Interviewer: What is the target, and what are we starting from?

Designer: It is a ubiquitin family protein from Parabasalia, and the sequence may be one domain of it.

Interviewer: Here are both chains, numbered sequentially from the first residue shown.
Target: MLIYVHTVSGRKHQLEVEPSITIAAIKEELLQREGISIEQQRLLFRGQNLTDNQTVETAHISAGEVLHMVLALRAG
Starting nanobody: QVQLQESGGGLVQPGGSLRLSCIASGRSISDYNVGWFRQVPGKERTFVSGIAKDNDEEYYVNSVKGRFTISRDRAKNTVYLQMNSLKPEDTAVYYCAASEDWYEFDYWGQGTQVTVSS

A model of the two together, with the target as the first chain:
């Protein structure tokens, strides 16, 4: 399925993923494309924070949806 | 509403240092997350470093960790990027940008050229 990630650089990355892909694996792909370490990434879907153990399926992300990658606050 | 102006770019030899400044006007720089981005001609702009509005937490892409340092001077309404151990691959136009939430960067400077000659 195709999903999109809008990152802090202003780019919209197209990802072909299986529904079983974890949020952690998506962050690894974004590390390769953006150079931002996984610990610094926070992925949001419809304003909700996604945790590393979730999958596209368990987070109810459908084809064509847009995730946002923002920078994680350490203390926050 | 906030206006940003970069300065401090230039030509430097490999291994050299530069300090970029991002001076804000119209609003306090303290109200914003500030990011530094860079763009090589013919390629998309990429994130370099950022500093959080609330706690000054610092962010770096892996390629610049240990070499670049971001900081904020709230009294001077300025964000700095100290660039040390510069390499030819650091050559780019550097932009600073401001965002309230990291979600979108709505305010951008004009850019400053950094050239590292080999």
């Amino acid at each position: 399925m195709l999903i999109y990630v809008h990152t802090v650089s202003g780019r919209k990355h197209q990802l072909e993923v299986e529904p079983s892909i974890t949020i952690a694996a998506i962050k690894e792909e974004l590390l390769q494309r953006e150079g931002i370490s996984i610990e610094q990434q926070r992925l949001l879907f419809r304003g909700q924070n996604l945790t590393d153990n979730q999958t596209v399926e368990t987070a109810h992300i459908s084809a064509g949806e847009v995730l946002h990658m923002v920078l994680a606050l350490r203390a926050g | 509403q906030v206006q940003l102006q970069e300065s401090g770019g230039g030509l430097v030899q490999p291994g050299g240092s530069l300090r970029l400044s991002c001076i804000a006007s119209g609003r306090s720089i303290s109200d914003y997350n500030v990011g530094w981005f860079r763009q090589v001609p013919g390629k998309e702009r990429t994130f370099v470093s950022g500093i959080a509005k609330d706690n000054d937490e610092e962010y770096y892409v892996n390629s610049v960790k240990g070499r670049f340092t971001i900081s904020r001077d709230r009294a001077k309404n300025t964000v700095y990027l100290q660039m040390n151990s510069l390499k030819p691959e650091d050559t780019a136009v550097y932009y600073c940008a401001a965002s309230e939430d990291w979600y979108e960067f709505d305010y951008w400077g004009q850019g400053t050229q950094v050239t590292v000659s080999s």
Where does the nanobody sit?

Designer: On a largely greasy face of the target: V8, I36, L44, V70, L71 and L73, with R11, Q40 and H68 adding charge and polarity. In ubiquitin itself, the matching patch around residues 8, 44 and 70 is a well-known docking site for partner proteins. On the binder, framework residues F37, E44 and F47 cover one side, CDR2 reaches the target's tail through E57 and Y59, and CDR3 brings W102 and Y103. The structures and the outcomes are both computed at the interface, not measured, so whether any design really binds is unknown.

Interviewer: The first design has three edits: N55->D and E57->P in CDR2, and W102->K in CDR3. Up, down, or flat: predicted binding after them?

Designer: Down, so the starting design remains the incumbent. There, W102 lies against the target's V70 and L71, E57 hydrogen-bonds to the backbone of the target's R74, and N55 only grazes L73 and A75. The new complex isn't predicted confidently enough to read replacement contacts. A likely factor is lysine's charge, a poor match for greasy V70 and L71, but the three edits can't be separated.

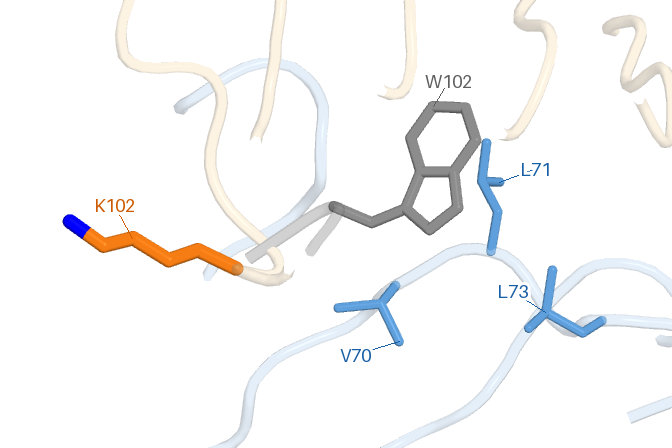
Binder edit W102->K near the target's V70, L71 and L73, laid onto the earlier design's pose, with the old side chain gray, the new one orange and the target blue. Only one of the repeated predictions is pictured each time, with dashes for its possible hydrogen bonds; the text counts only contacts that most of the models share.

Interviewer: Next, two neighbors in CDR3: W102->V and Y103->Q. Would they tighten or loosen the predicted grip on the target?

Designer: Loosen it, and the incumbent stays. W102 covers V70 and L71 on the target, while Y103 rests on L44 and H68 and hydrogen-bonds to H68. With both changed, the model gives no trustworthy view of what valine and glutamine touch. Valine is much smaller than tryptophan and glutamine is polar, so the pair probably offers less greasy surface. Which edit matters more is open.

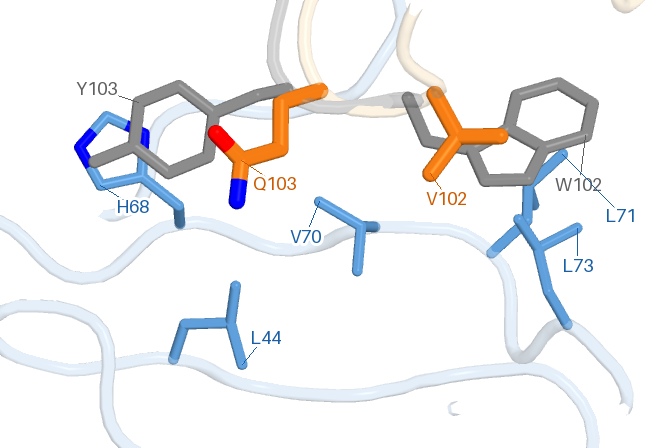
Binder edits W102->V and Y103->Q, with the target's L44, H68, V70, L71 and L73.

Interviewer: Now a single edit in CDR3, Y103->H. Is the variant predicted to be a stronger binder?

Designer: No, a weaker one, and this time the result belongs to one edit. The incumbent keeps Y103, with its contacts to the target's L44 and H68. Histidine's own contacts can't be read reliably from the prediction. It is still aromatic, but smaller and more polar than tyrosine, which may suit this partly greasy spot less well.

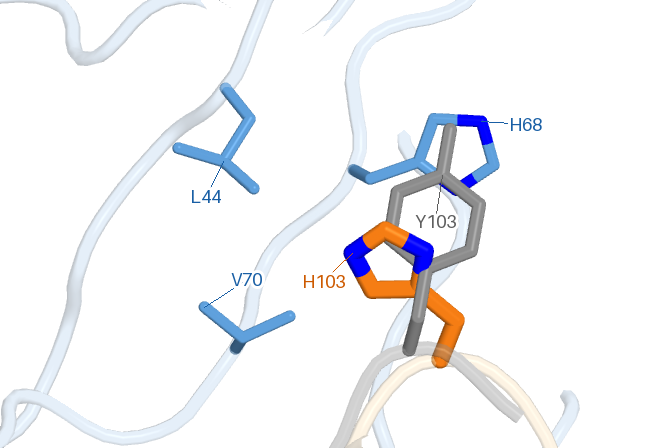
Binder edit Y103->H, with the target's L44, H68 and V70.

Interviewer: Then three CDR3 edits together: W102->F, Y103->R and F105->Y. Up, down, or flat?

Designer: Sharply down, by prediction, so nothing is carried forward. W102 and Y103 hold the contacts already described, and F105 makes only a marginal one with the target's V8. The interface becomes too uncertain to say where the new side chains go. Arginine puts a positive charge near L44 and H68, a plausible cost, though the design doesn't isolate it from the other two edits.

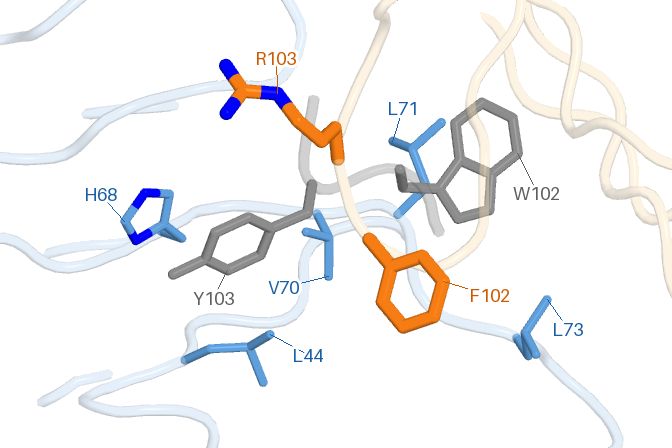
Binder edits W102->F and Y103->R near the target's L44, H68, V70, L71 and L73, laid onto the earlier design's pose.

Interviewer: One edit next door, D101->Y. Would it tighten or loosen the modelled grip?

Designer: Loosen it; the incumbent keeps D101. That aspartate, in CDR3, has no steady contact with the target, and the tyrosine version doesn't settle into a dependable complex. The contacts therefore don't explain the loss. All that is certain is that a small, charged residue gives way to a bulky aromatic one.

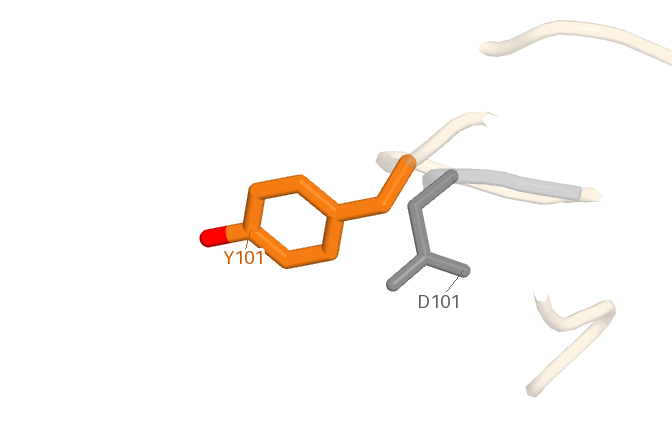
Binder edit D101->Y, with no target residue close enough to be drawn.

Interviewer: Over to CDR2, with A52->N alone. Is that variant a stronger binder?

Designer: Yes, far stronger by prediction, and it becomes the incumbent. A52 has no steady contact with the target, whereas N52 lies against the target's L73. The larger side chain probably helps by reaching a surface that alanine leaves uncovered. One added contact seems modest beside so large a gain, so that may not be the whole story.

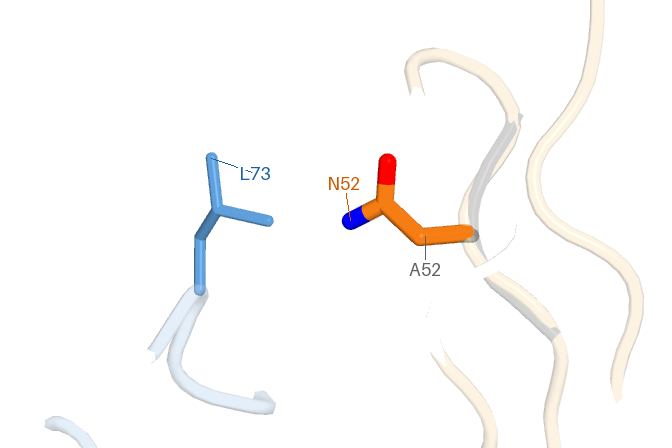
Binder edit A52->N, with the target's L73.

Interviewer: Building on N52, the next design pairs E57->D in CDR2 with Y103->L in CDR3. Up, down, or flat?

Designer: Up, plainly, in the predictions, and both edits are carried forward. D57 keeps the hydrogen bond to the backbone of the target's R74 but loses E57's contact with L73. L103 gives up tyrosine's hydrogen bond to H68 and its contact with L44, and now touches H68 and V70. In the framework, F47 gains S9 while F37 loses V8. Leucine's greasy side chain plausibly suits V70, but the pair shares the credit.

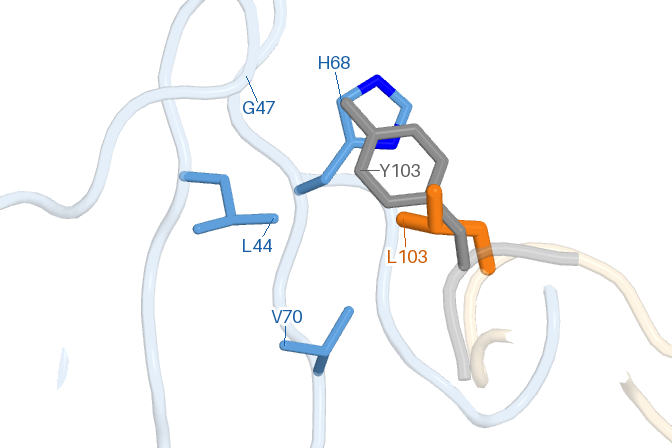
Binder edit Y103->L, with the target's L44, G47, H68 and V70.

Interviewer: Now Y59->H in CDR2, with L103->R and F105->L in CDR3. Would these tighten or loosen the grip?

Designer: Loosen it considerably, the model predicts, so the incumbent is unchanged. Yet few contacts disappear. H59 still touches the target's L71 and A72, keeps the hydrogen bond to A72's backbone and adds one to Q40. R103 reaches L44, H68 and V70, and L105 grazes V8 much as F105 does. Counting contacts doesn't explain the drop. A charged arginine beside greasy L44 and V70 is one possible cost, not an isolated one.

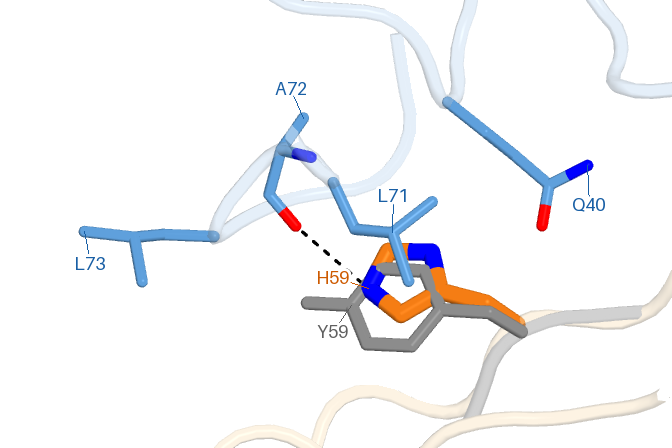
Binder edit Y59->H, with the target's Q40, L71, A72 and L73.

Interviewer: The same three positions again, with different residues: Y59->F, L103->V and F105->L. Is this variant a stronger binder?

Designer: Yes, plainly stronger by prediction, and all three edits join the incumbent. F59 loses tyrosine's hydrogen bond to the backbone of the target's A72, but keeps Q40, L71 and A72 and adds L73. V103 still covers H68, though no longer V70, and L105 touches V8 only lightly. Elsewhere, E44 regains its salt bridge with R11, F37 returns to V8, and D57 trades its R74 hydrogen bond for contact with L73. Phenylalanine's greasier ring probably suits L71 and L73, but the gain belongs to the set.

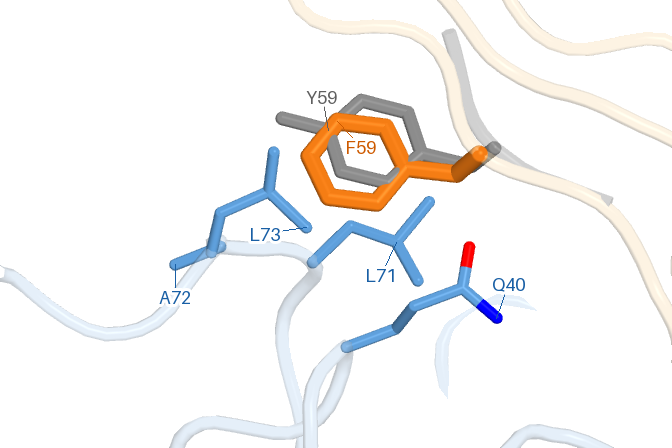
Binder edit Y59->F, with the target's Q40, L71, A72 and L73.

Interviewer: From there, D57->P and F59->Y in CDR2, plus W102->L in CDR3. Up, down, or flat?

Designer: Far down, as predicted, so the incumbent holds. In it, D57 touches the target's L73, F59 spans Q40, L71, A72 and L73, and W102 covers V8, V70 and L71. None of the replacements can be placed with confidence. Leucine is smaller than tryptophan and probably covers less of that patch, but three edits at contact positions leave the blame shared.

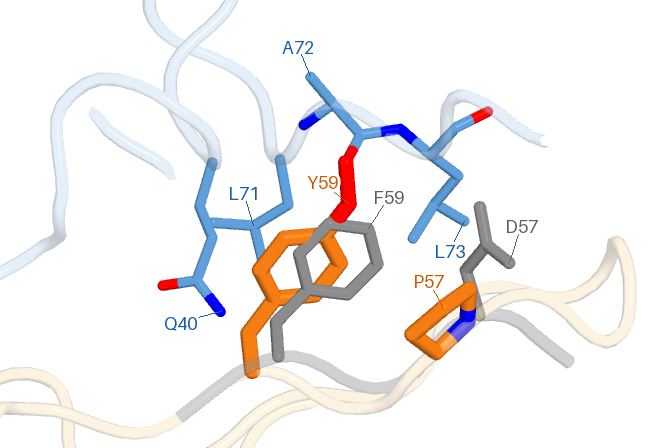
Binder edits D57->P and F59->Y, with the target's Q40, L71, A72 and L73.

Interviewer: Next come N52->S and E58->N in CDR2, with L105->Y in CDR3. Would they tighten or loosen the expected grip?

Designer: Loosen it, though less drastically than the previous design; the incumbent stays. N52 now has only a light touch on the target's L71, and S52 loses even that. N58 brushes Q40 and L73, where E58 brushes Q40 alone, and Y105 stays marginal at V8. The clearer losses are elsewhere: F37 and W102 both let go of V8, and N62 drops its side-chain hydrogen bond to G35's backbone. Serine's shorter side chain may contribute, but the edits aren't separated.

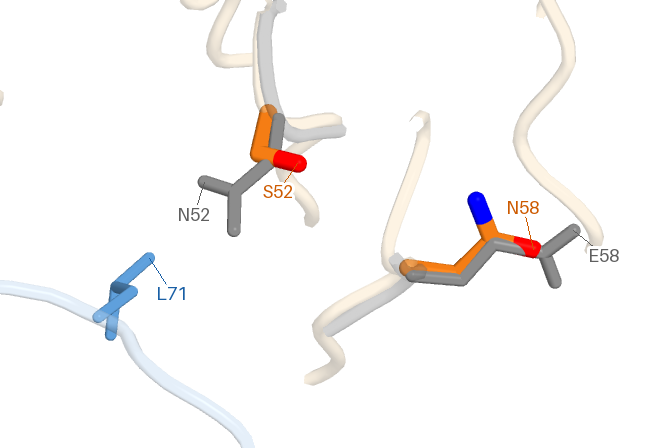
Binder edits N52->S and E58->N, with the target's L71.

Interviewer: Now F59->Y in CDR2, with W102->L and V103->F in CDR3. Is that a stronger binder?

Designer: No, a far weaker one by prediction, and all three edits are dropped. They replace the incumbent's broad F59 contact, W102's cover over the target's V8, V70 and L71, and V103's contact with H68. The predicted complex is too unsure to show what takes their place. Lost tryptophan surface is again a reasonable suspicion, but no more than that.

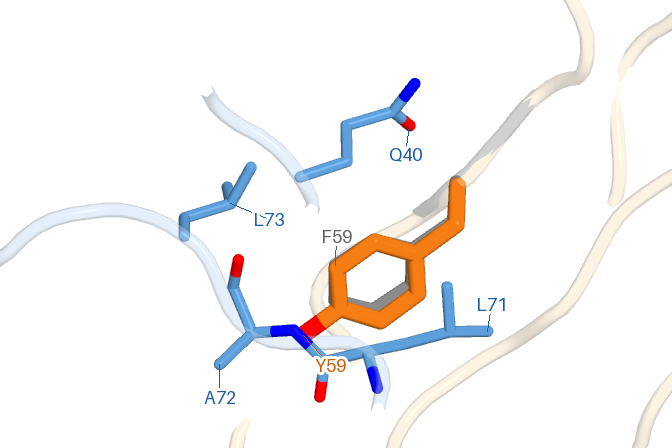
Binder edit F59->Y near the target's Q40, L71, A72 and L73, laid onto the earlier design's pose.

Interviewer: A single edit in CDR2, F59->N. Up, down, or flat?

Designer: Far down in the prediction, and this one isolates position 59. F59 touches the target's Q40, L71, A72 and L73; N59 keeps only L71. N52 gains a hydrogen bond to A72's backbone and D57 gains contact with R74, yet neither makes up the difference. Asparagine is smaller and polar, so it probably can't replace the greasy ring here.

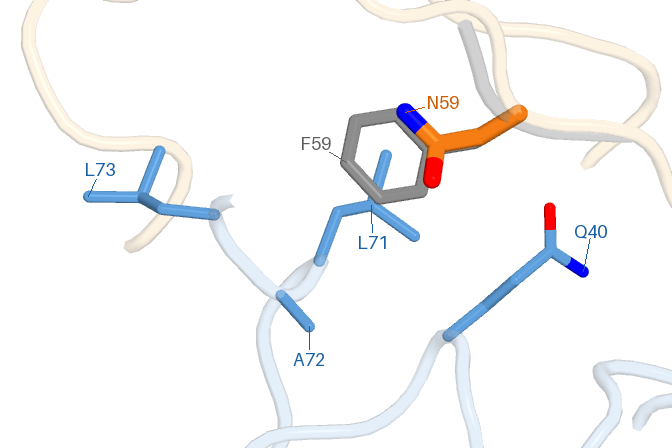
Binder edit F59->N, with the target's Q40, L71, A72 and L73.

Interviewer: Then D57->Y and F59->Y in CDR2, with W102->F in CDR3. Would they tighten or loosen the grip?

Designer: Loosen it greatly, according to the model; the incumbent remains. D57's contact with the target's L73, F59's wider footprint and W102's cover over V8, V70 and L71 are all put at risk, and the new arrangement can't be read. Y57 gives up aspartate's negative charge near the target's R74, which may hurt, but the other edits could matter as much.

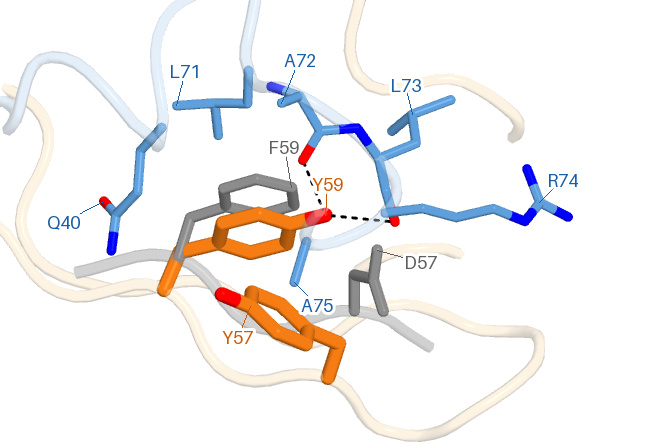
Binder edits D57->Y and F59->Y, with the target's Q40, L71, A72, L73, R74 and A75.

Interviewer: The next design has Y32->F in CDR1, F59->Y in CDR2 and L105->F in CDR3. Is it a stronger binder?

Designer: No, a much weaker one by prediction, so the incumbent is kept. Position 32 has no steady target contact either way. Y59 recovers the hydrogen bond to the backbone of the target's A72 but loses L73, and F105 makes firmer contact with V8. D57 also regains its hydrogen bond to R74's backbone. Against that, E44 loses its salt bridge with R11, and F37 loses V8. The lost charge pairing may outweigh the gains, though the edits share the result.

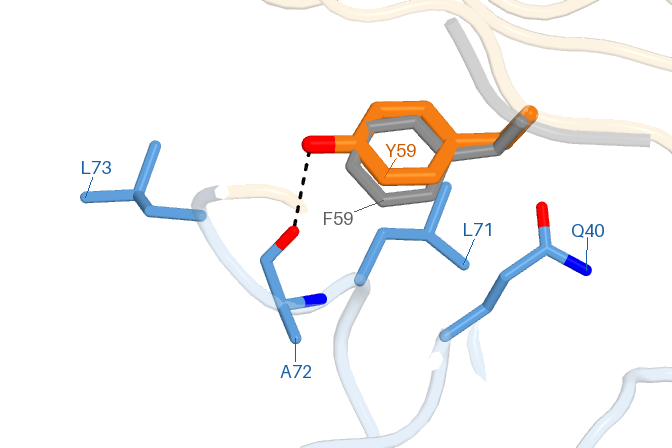
Binder edit F59->Y, with the target's Q40, L71, A72 and L73.

Interviewer: And D57->R with F59->W in CDR2, plus V103->F in CDR3. Up, down, or flat?

Designer: Far down, the model expects, and the incumbent stands. All three positions touch the target in the incumbent: D57 at L73, F59 from Q40 to L73, and V103 at H68. The larger replacements don't yield a pose worth interpreting. R57 puts a positive charge near the target's own R74, a likely repulsion, but its share of the loss is unknown.

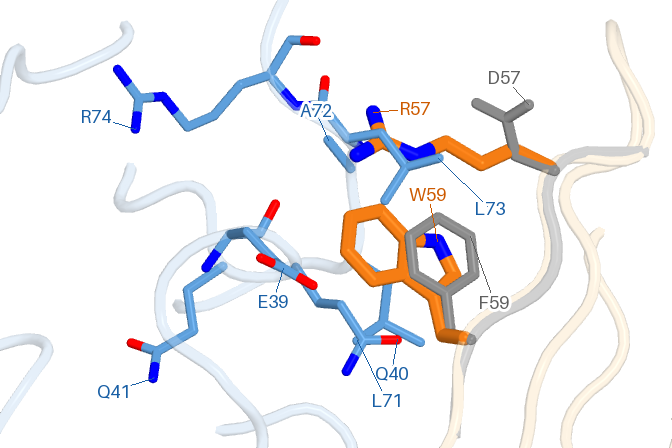
Binder edits D57->R and F59->W near the target's E39, Q40, Q41, L71, A72, L73 and R74, laid onto the earlier design's pose.

Interviewer: Which design is best overall, then?

Designer: The one carrying A52->N, E57->D, Y59->F, Y103->V and F105->L. It is predicted to bind far better than the start, with a confidently modelled interface.
Final nanobody: QVQLQESGGGLVQPGGSLRLSCIASGRSISDYNVGWFRQVPGKERTFVSGINKDNDDEFYVNSVKGRFTISRDRAKNTVYLQMNSLKPEDTAVYYCAASEDWVELDYWGQGTQVTVSS

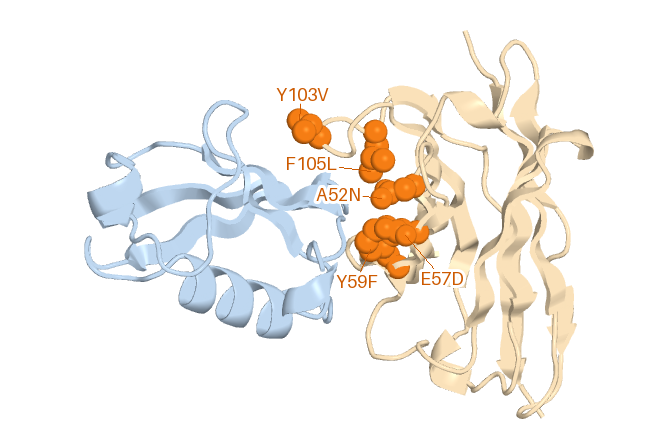
The whole final complex, with the target pale blue, the binder pale orange and the side chains that differ from the start shown as orange spheres.

Interviewer: What does this target want from a binder?

Designer: Above all, the predictions favor greasy cover with a few well-placed polar groups. At 102, they favor keeping tryptophan over the target's V8, V70 and L71: lysine, valine, phenylalanine and leucine all sit in losing designs, though never alone. At 59, phenylalanine looks best against L71, A72 and L73. Asparagine fails there by itself; tyrosine, histidine and tryptophan lose only alongside other edits.

At 103, beside H68, leucine and then valine arrive in improving designs. Histidine loses alone, while glutamine, arginine and phenylalanine lose in company, so a compact, greasy side chain is the safer choice. At 57, near L73 and R74, a short acid is favored; proline, tyrosine and arginine are best avoided, with the doubt that comes from grouped edits. At 52, asparagine clearly beats alanine in a direct comparison, even though its contact in the final design is slight. D101 is worth keeping, since tyrosine there loses on its own, for reasons the contacts don't show. Position 105 stays unsettled: leucine is in the best design, but no variant tests it alone.

The framework matters too, although no edit tests it. F37 and F47 cover V8 and its surroundings, E44 pairs with the target's R11, K65 pairs with E39, and Y60, V61 and N62 hold the edge at Q40 and G35. The predictions favor leaving that frame intact while tuning the loops.